Nanobody variants against a Cupriavidus AsnC family transcriptional regulator

Target sequence: MPLPTLQLALRLDRADVFGSLEWVLASARRTGLALRQLQVDSERGHMVNLCCEAPAADLLHLFVRRVGYGVEVEVVDAEFSDDVDMLLVGCVEVEAEAAHA

Starting nanobody sequence: QLQLVESGGGLVQAGGSMRLSCAASGTVGLDVVGWHRQAPGKQRELVARIQFNRLAYDDSVKGRFTISRDNTKNTVYLQMNSLKVEDTAVYYCAAYDVARGLSLDAPDYWGQGTQVTVSS

Backbone model:
Amino acid sequence: MPLPTLQLALRLDRADVFGSLEWVLASARRTGLALRQLQVDSERGHMVNLCCEAPAADLLHLFVRRVGYGVEVEVVDAEFSDDVDMLLVGCVEVEAEAAHA
Amino acid sequence: QLQLVESGGGLVQAGGSMRLSCAASGTVGLDVVGWHRQAPGKQRELVARIQFNRLAYDDSVKGRFTISRDNTKNTVYLQMNSLKVEDTAVYYCAAYDVARGLSLDAPDYWGQGTQVTVSS
Repeated sequence: MPLPTLQLALRLDRADVFGSLEWVLASARRTGLALRQLQVDSERGHMVNLCCEAPAADLLHLFVRRVGYGVEVEVVDAEFSDDVDMLLVGCVEVEAEAAHA
Repeated sequence: QLQLVESGGGLVQAGGSMRLSCAASGTVGLDVVGWHRQAPGKQRELVARIQFNRLAYDDSVKGRFTISRDNTKNTVYLQMNSLKVEDTAVYYCAAYDVARGLSLDAPDYWGQGTQVTVSS
């Protein structure tokens, strides 16, 4: 059975990008999440997409609330694995071929 | 399930003040909530939103309107000061079920609306 996943889009405070990212990752670690994917969009500055996995969906919900109330981050979008509506399951791997052309 | 009931609307003179309330009943928290309005002949538009700890306001109301939330009463407020005739609209409370995901352009729940009329 696939573990619950969260696809999360964040905007970080441009005044402290490293600090904000460190805080987000530490929060995920303290919540007990597994990091599956992390992408930083340097062209749009401060946009971060991450995909996390957890043994229970409640941990992902707790994480989104913790990050949402964070001072230096803004939650732009959050998608949980959802049995009702999802043909899309879990984290999507970035296609490496296009990235290095 | 969440139900939202707006109150506090009515008639007010331009330059006046009014406070709208939105009472929420149900199990969904108020982590992301907002007020929208729909003027006659126009599309419904965002007025103010609380997104966790972040506040967002439409430019037309910034400095005049204040959104707030009281989690102990499960209620969202919109304090409207320096009202203008162009603020006349039906005002709707909106909420998001963050546990089902978050897409800011698509609130999950809406109230029935309360009329605000600003006369000159």

The site on the regulator comprised a helix bearing H61, R65, G68 and Y69, a short loop, and a strand running from V73 to F80. In the starting binder, D31 of CDR1 met the helix, Q51 to R54 of CDR2 spanned the helix end and the strand, and A99 and L102 of CDR3 contacted target H61 and A78, respectively. Residues are numbered sequentially along each chain, without an antibody scheme.

All structures and all changes in binding described here were computed, not measured. Each variant carried one binder mutation on the parent, meaning the best design up to that point.

Variant 1. R54K made computed binding go up. In CDR2, arginine had hydrogen-bonded to the backbone of target V73 and rested against E74. Lysine gave up the E74 contact but bonded to the backbone of G68, G70 and V73, while binder D31 gained packing against target R65. The compact ammonium group probably suited the carbonyls exposed at the helix end. This variant became the parent.

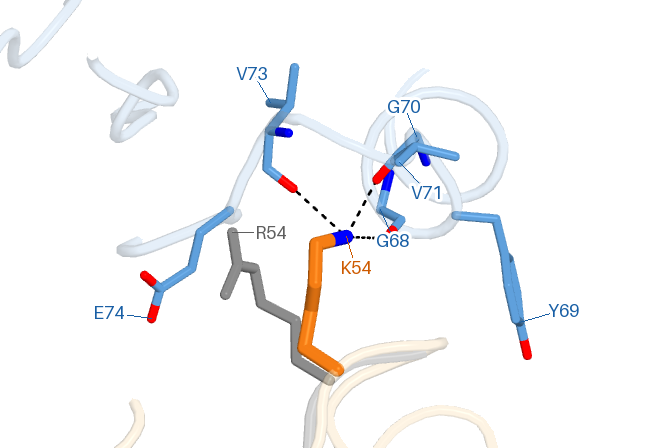
R54K, with the old side chain gray, the new one orange, and target residues including G68, G70, V73 and E74 blue. These views use one predicted model apiece and draw its polar contacts as dashes; the description keeps to bonds found in a majority of the models.

Variant 2. Q51R gave a far poorer predicted binder. The parent's CDR2 glutamine hydrogen-bonded to the backbone of target V75, whereas the arginine variant could not be placed reliably on the target. A longer, charged side chain may have been hard to accommodate against the strand.

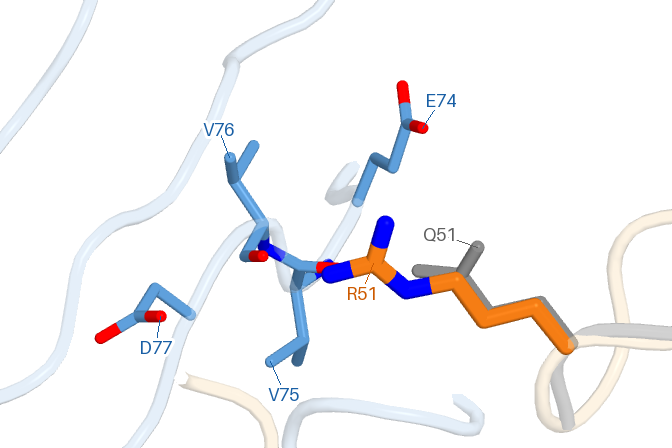
Q51R laid onto the parent's pose, beside target E74, V75, V76 and D77.

Variant 3. N53M was far inferior by the score. Asparagine in CDR2 had both packed against target Y69 and hydrogen-bonded to its backbone. No dependable complex emerged with methionine, possibly because its side chain could not supply that bond.

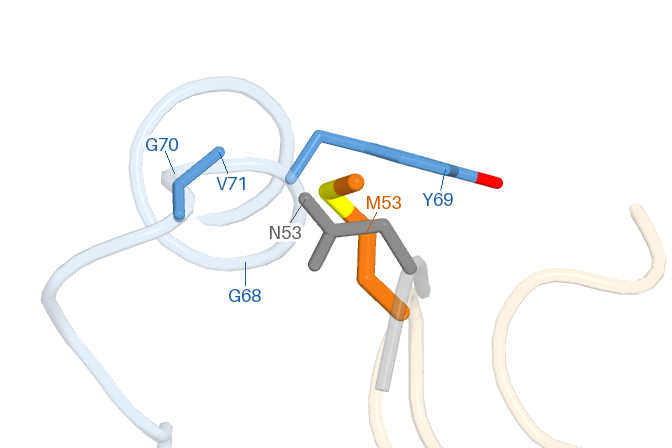
N53M with target G68, Y69, G70 and V71.

Variant 4. K54L was expected to reduce affinity sharply. Leucine had no side-chain donor to replace the bonds from lysine to the target backbone at G68, G70 and V73, which plausibly explained why the binding mode became uncertain.

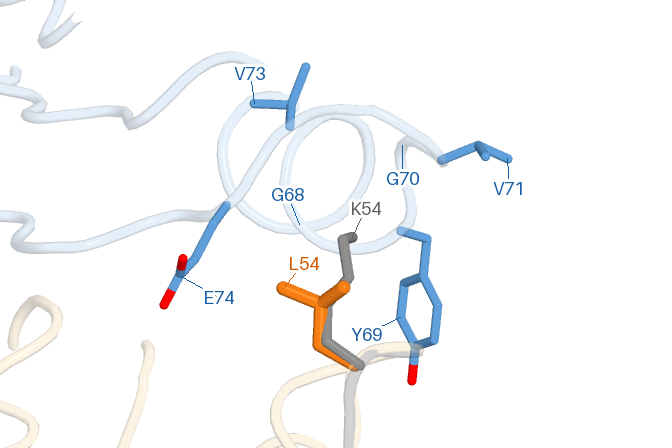
K54L superposed on the parent's pose, near target G68, G70 and V73.

Variant 5. With Q51W, computed binding went down steeply. The glutamine that bonded to the backbone of target V75 gave way to a large, rigid indole, and the nanobody had no well-defined placement. As with arginine, excess size was a possible cause.

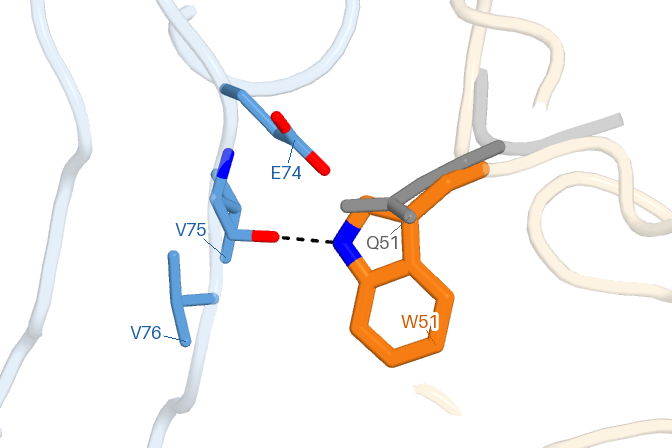
Q51W alongside target E74, V75 and V76.

Variant 6. Q51L produced a better predicted binder. Leucine traded the hydrogen bond to the backbone of target V75 for packing against E74, and binder framework residue R69 gained a hydrogen bond to target Y69. The glutamine bond thus appeared dispensable, and a medium-sized nonpolar group may have fitted well along the aliphatic part of E74. The parent now carried R54K and Q51L.

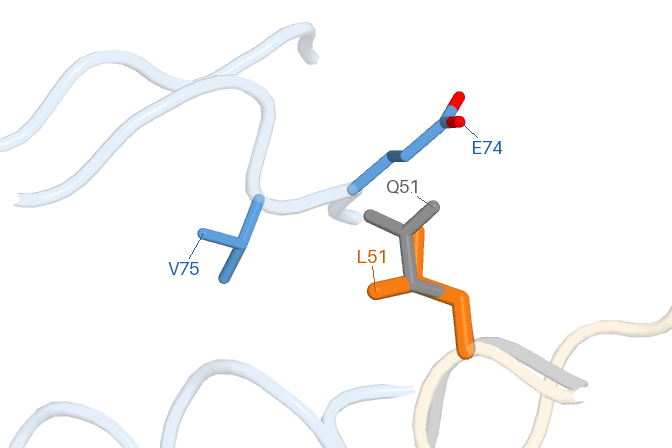
Q51L next to target E74 and V75.

Variant 7. D31Y was much inferior to the new parent by the score. The CDR1 aspartate had formed a salt bridge with target R65 and a hydrogen bond to Y69, while packing against both. Tyrosine removed the charge and added bulk, either of which could account for the lack of a credible pose.

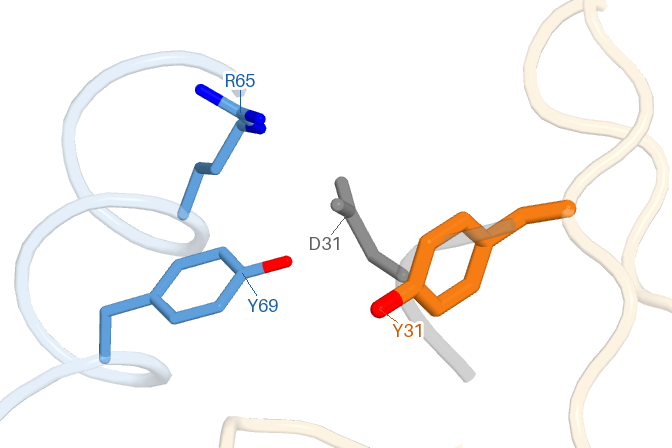
D31Y overlaid on the parent's pose, with target R65 and Y69.

Variant 8. V98Q lowered computed binding greatly. This CDR3 valine only grazed target V64 and F80, yet the glutamine variant had no trustworthy binding geometry. Such light contacts did not explain the size of the loss; valine may have helped to shape the loop.

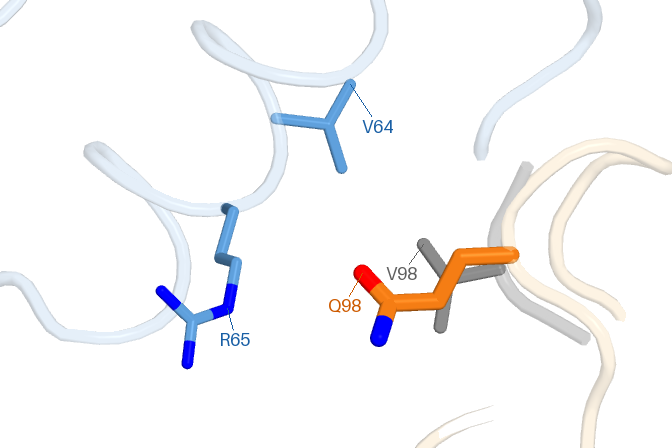
V98Q placed on the parent's pose, near target V64 and R65.

Variant 9. D31E was expected to reduce affinity. Glutamate kept the salt bridge and packing with target R65 but lost both the hydrogen bond and the packing with target Y69. The bond from binder R69 to that tyrosine also disappeared. Charge alone was apparently insufficient, with the shorter aspartate better placed to engage both helix residues.

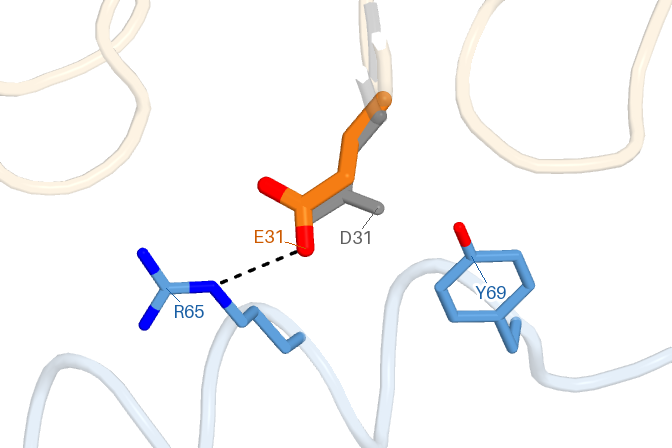
D31E with target R65 and Y69.

Variant 10. N53S yielded a poorer predicted binder. Serine still lay against target Y69 but no longer bonded to its backbone, and neighbouring binder K54 lost its bond to the backbone of target G68. Although polar, serine was probably too short to stand in for the asparagine amide.

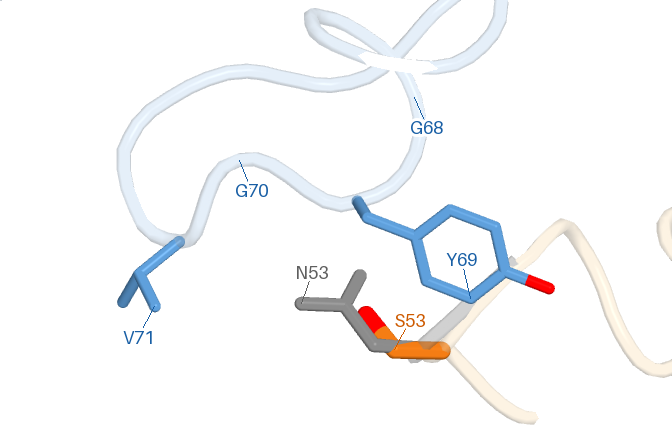
N53S beside target G68, Y69, G70 and V71.

Variant 11. L102D sent computed binding far down. In the parent, this CDR3 leucine packed against target V75 and shared a main-chain hydrogen bond with A78. The aspartate variant could not be positioned with confidence, perhaps reflecting the cost of burying a carboxylate against a nonpolar patch.

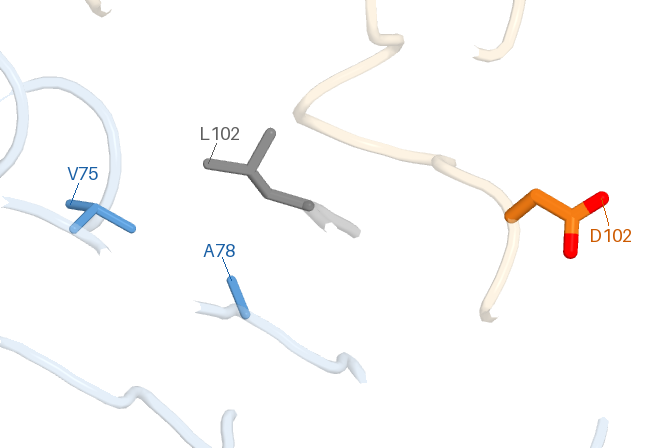
L102D laid onto the parent's pose, with target V75 and A78.

Variant 12. N53L was a much poorer predicted binder than the parent, and its orientation on the target was unresolved. Leucine resembled asparagine in size but lacked the amide that bonded to the backbone of target Y69. Together with methionine and serine, it suggested that this bond mattered beyond simply filling the space.

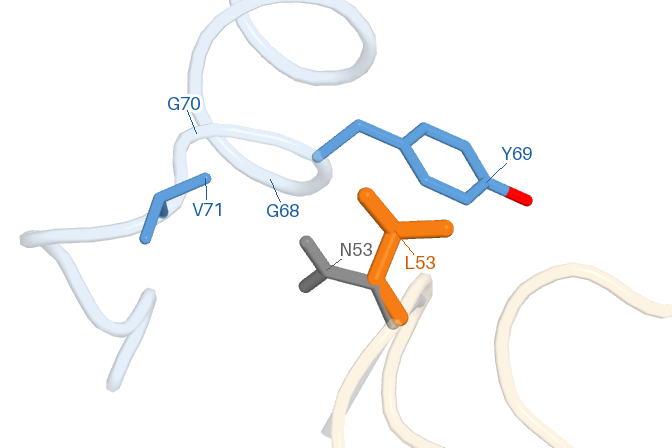
N53L superposed on the parent's pose, by target residues G68 to V71.

Variant 13. G101Q was expected to reduce affinity severely. The CDR3 glycine had made only glancing contact with target A78 and F80, and glutamine left the complex ill-defined. The loop may have needed a backbone conformation favoured by glycine, or lacked room for a side chain.

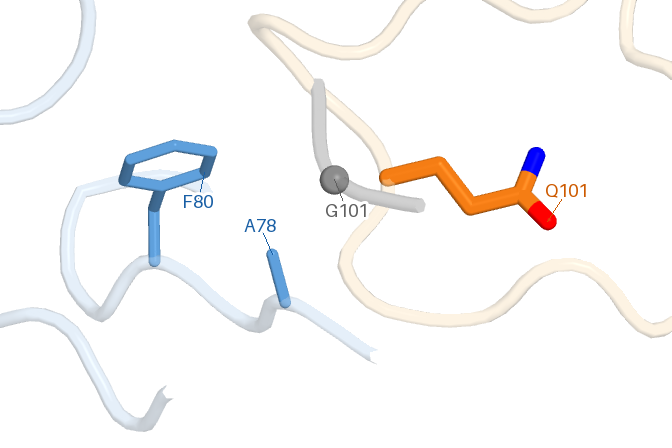
G101Q overlaid on the parent's pose, near target A78 and F80.

Variant 14. K54W came out far inferior by the score, with no reliable docked arrangement. A bulky indole was unlikely to reproduce the bonds from lysine to the backbone of target G68, G70 and V73. Taken with arginine and leucine, this pointed to a preference for a slender side chain with a small, positive tip.

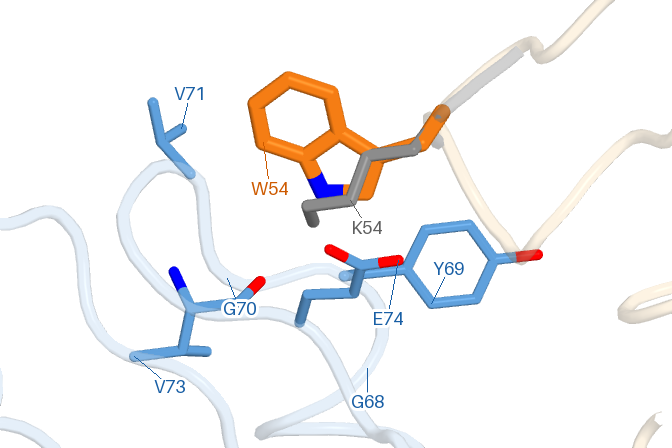
K54W placed on the parent's pose, with target G68, G70, V73 and E74.

Variant 15. G101E caused a large fall in computed binding. Where glycine had brushed target A78 and F80, glutamate could be assigned no dependable contacts. Since neutral glutamine had also fared badly, losing glycine seemed a likelier cause than gaining charge.

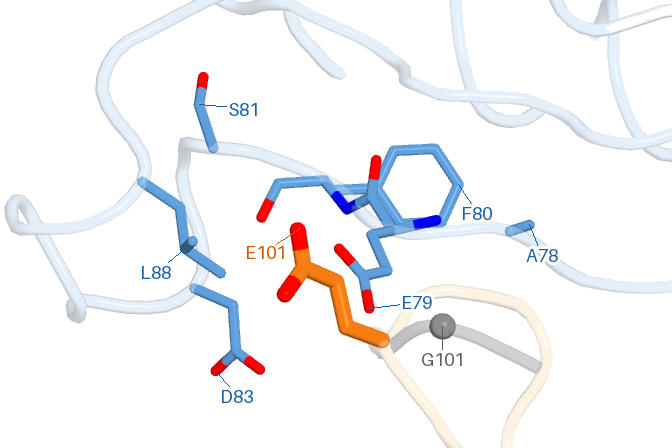
G101E among target A78, E79, F80 and D83.

Variant 16. R100W made the nanobody a far poorer predicted binder. The CDR3 arginine had scarcely reached target F80, but with tryptophan no convincing pose was found. Direct contacts did not account for this, although longer-range attraction to acidic target residues may have been lost.

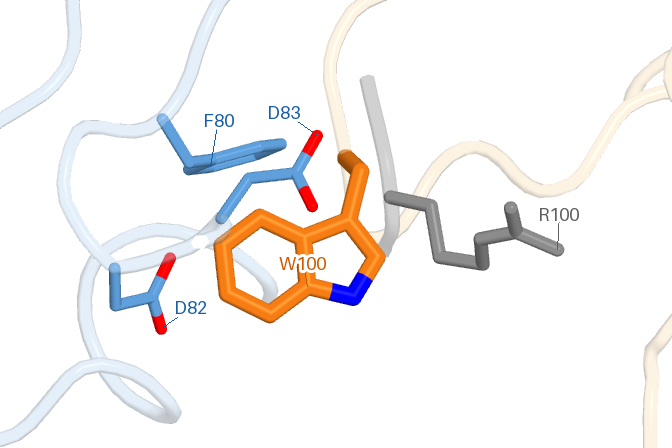
R100W laid onto the parent's pose, near target F80, D82 and D83.

Variant 17. L102V was inferior by the score. Valine preserved the main-chain bond with target A78 but packed against A78 instead of V75. The bonds from binder K54 to target G68 and from binder R69 to target Y69 were also lost. The longer reach of leucine probably helped to seat the wider interface.

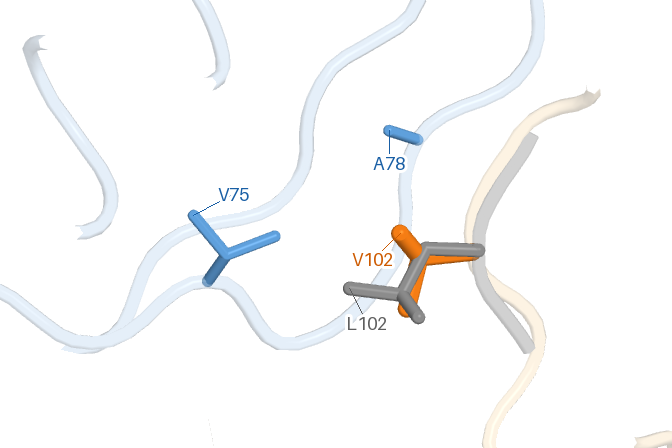
L102V with target V75 and A78.

Variant 18. After L104K, computed binding went down markedly. The CDR3 leucine had lightly contacted target V75 and V76, whereas lysine found no consistent partner. Binder L51 also lost its packing against target E74, and binder K54 its bond to target G68. A charge beside this nonpolar stretch may have shifted the nanobody enough to disturb CDR2.

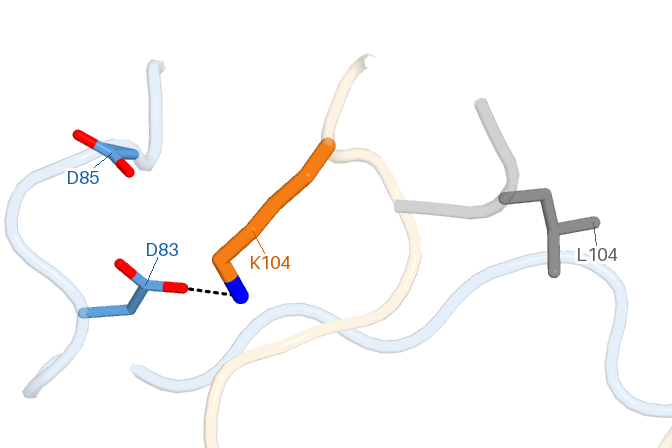
L104K with the parent binder laid onto the new pose, near target D83 and D85.

Variant 19. S103R was expected to enhance affinity. Serine in CDR3 had been in marginal contact with target D77, while arginine packed against target M86, in a loop beyond the strand. Its length probably extended the interface. Nearby acidic residues may also have favoured a positive charge, though no salt bridge was seen. The mutation was retained.

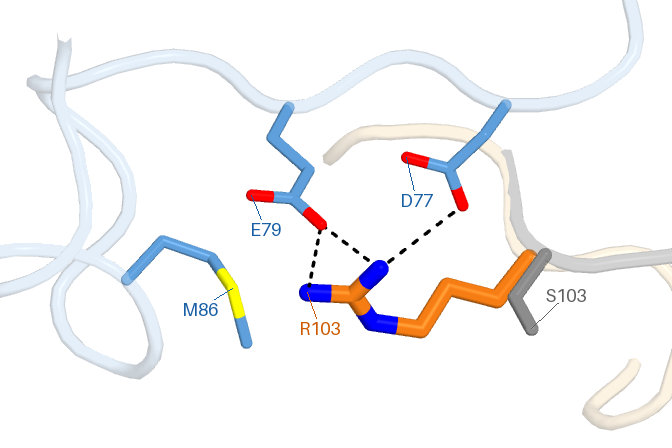
S103R with target D77, E79 and M86.

The best design overall combined Q51L, R54K and S103R. It was a far better predicted binder than the starting nanobody, and its interface was modelled with confidence.

Final nanobody sequence: QLQLVESGGGLVQAGGSMRLSCAASGTVGLDVVGWHRQAPGKQRELVARILFNKLAYDDSVKGRFTISRDNTKNTVYLQMNSLKVEDTAVYYCAAYDVARGLRLDAPDYWGQGTQVTVSS

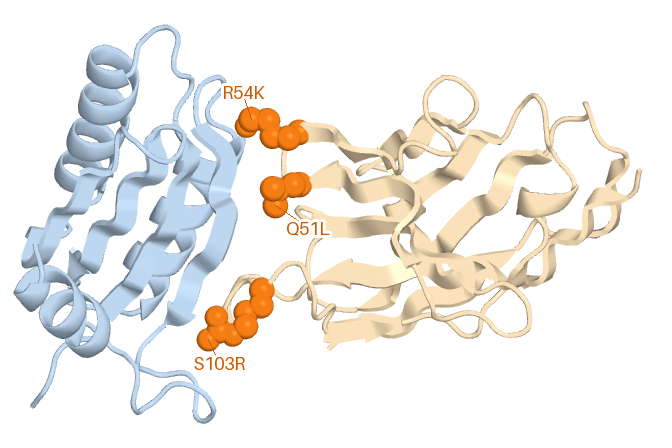
The whole final complex, with the target pale blue, the binder pale orange, and the side chains from Q51L, R54K and S103R as orange spheres.

At the target's helix and adjoining loop, the predictions favoured polar side chains of closely matched length. These were aspartate at binder position 31 for target R65 and Y69, asparagine at 53 for the backbone of target Y69, and lysine at 54 for the backbone of target G68, G70 and V73. Binder F52 packed against target R65, G68, Y69 and V75, and binder A99 met target H61, but neither was varied.

Along the target's strand, the predictions favoured leucine at binder positions 51 and 102, against target E74 and V75 respectively, with the main chain of 102 bonded to target A78. Arginine at binder position 103 carried the contact out to target M86.

The changes to avoid in the binder, by these predictions, were very large side chains at 51, longer or bulkier ones at 31, nonpolar ones at 53 or 54, a shorter one at 53 or 102, and the charges tried at 102 and 104. Binder V98, R100, G101 and L104 were best left in place: they hardly contacted the target, yet every replacement tried there greatly lowered computed binding.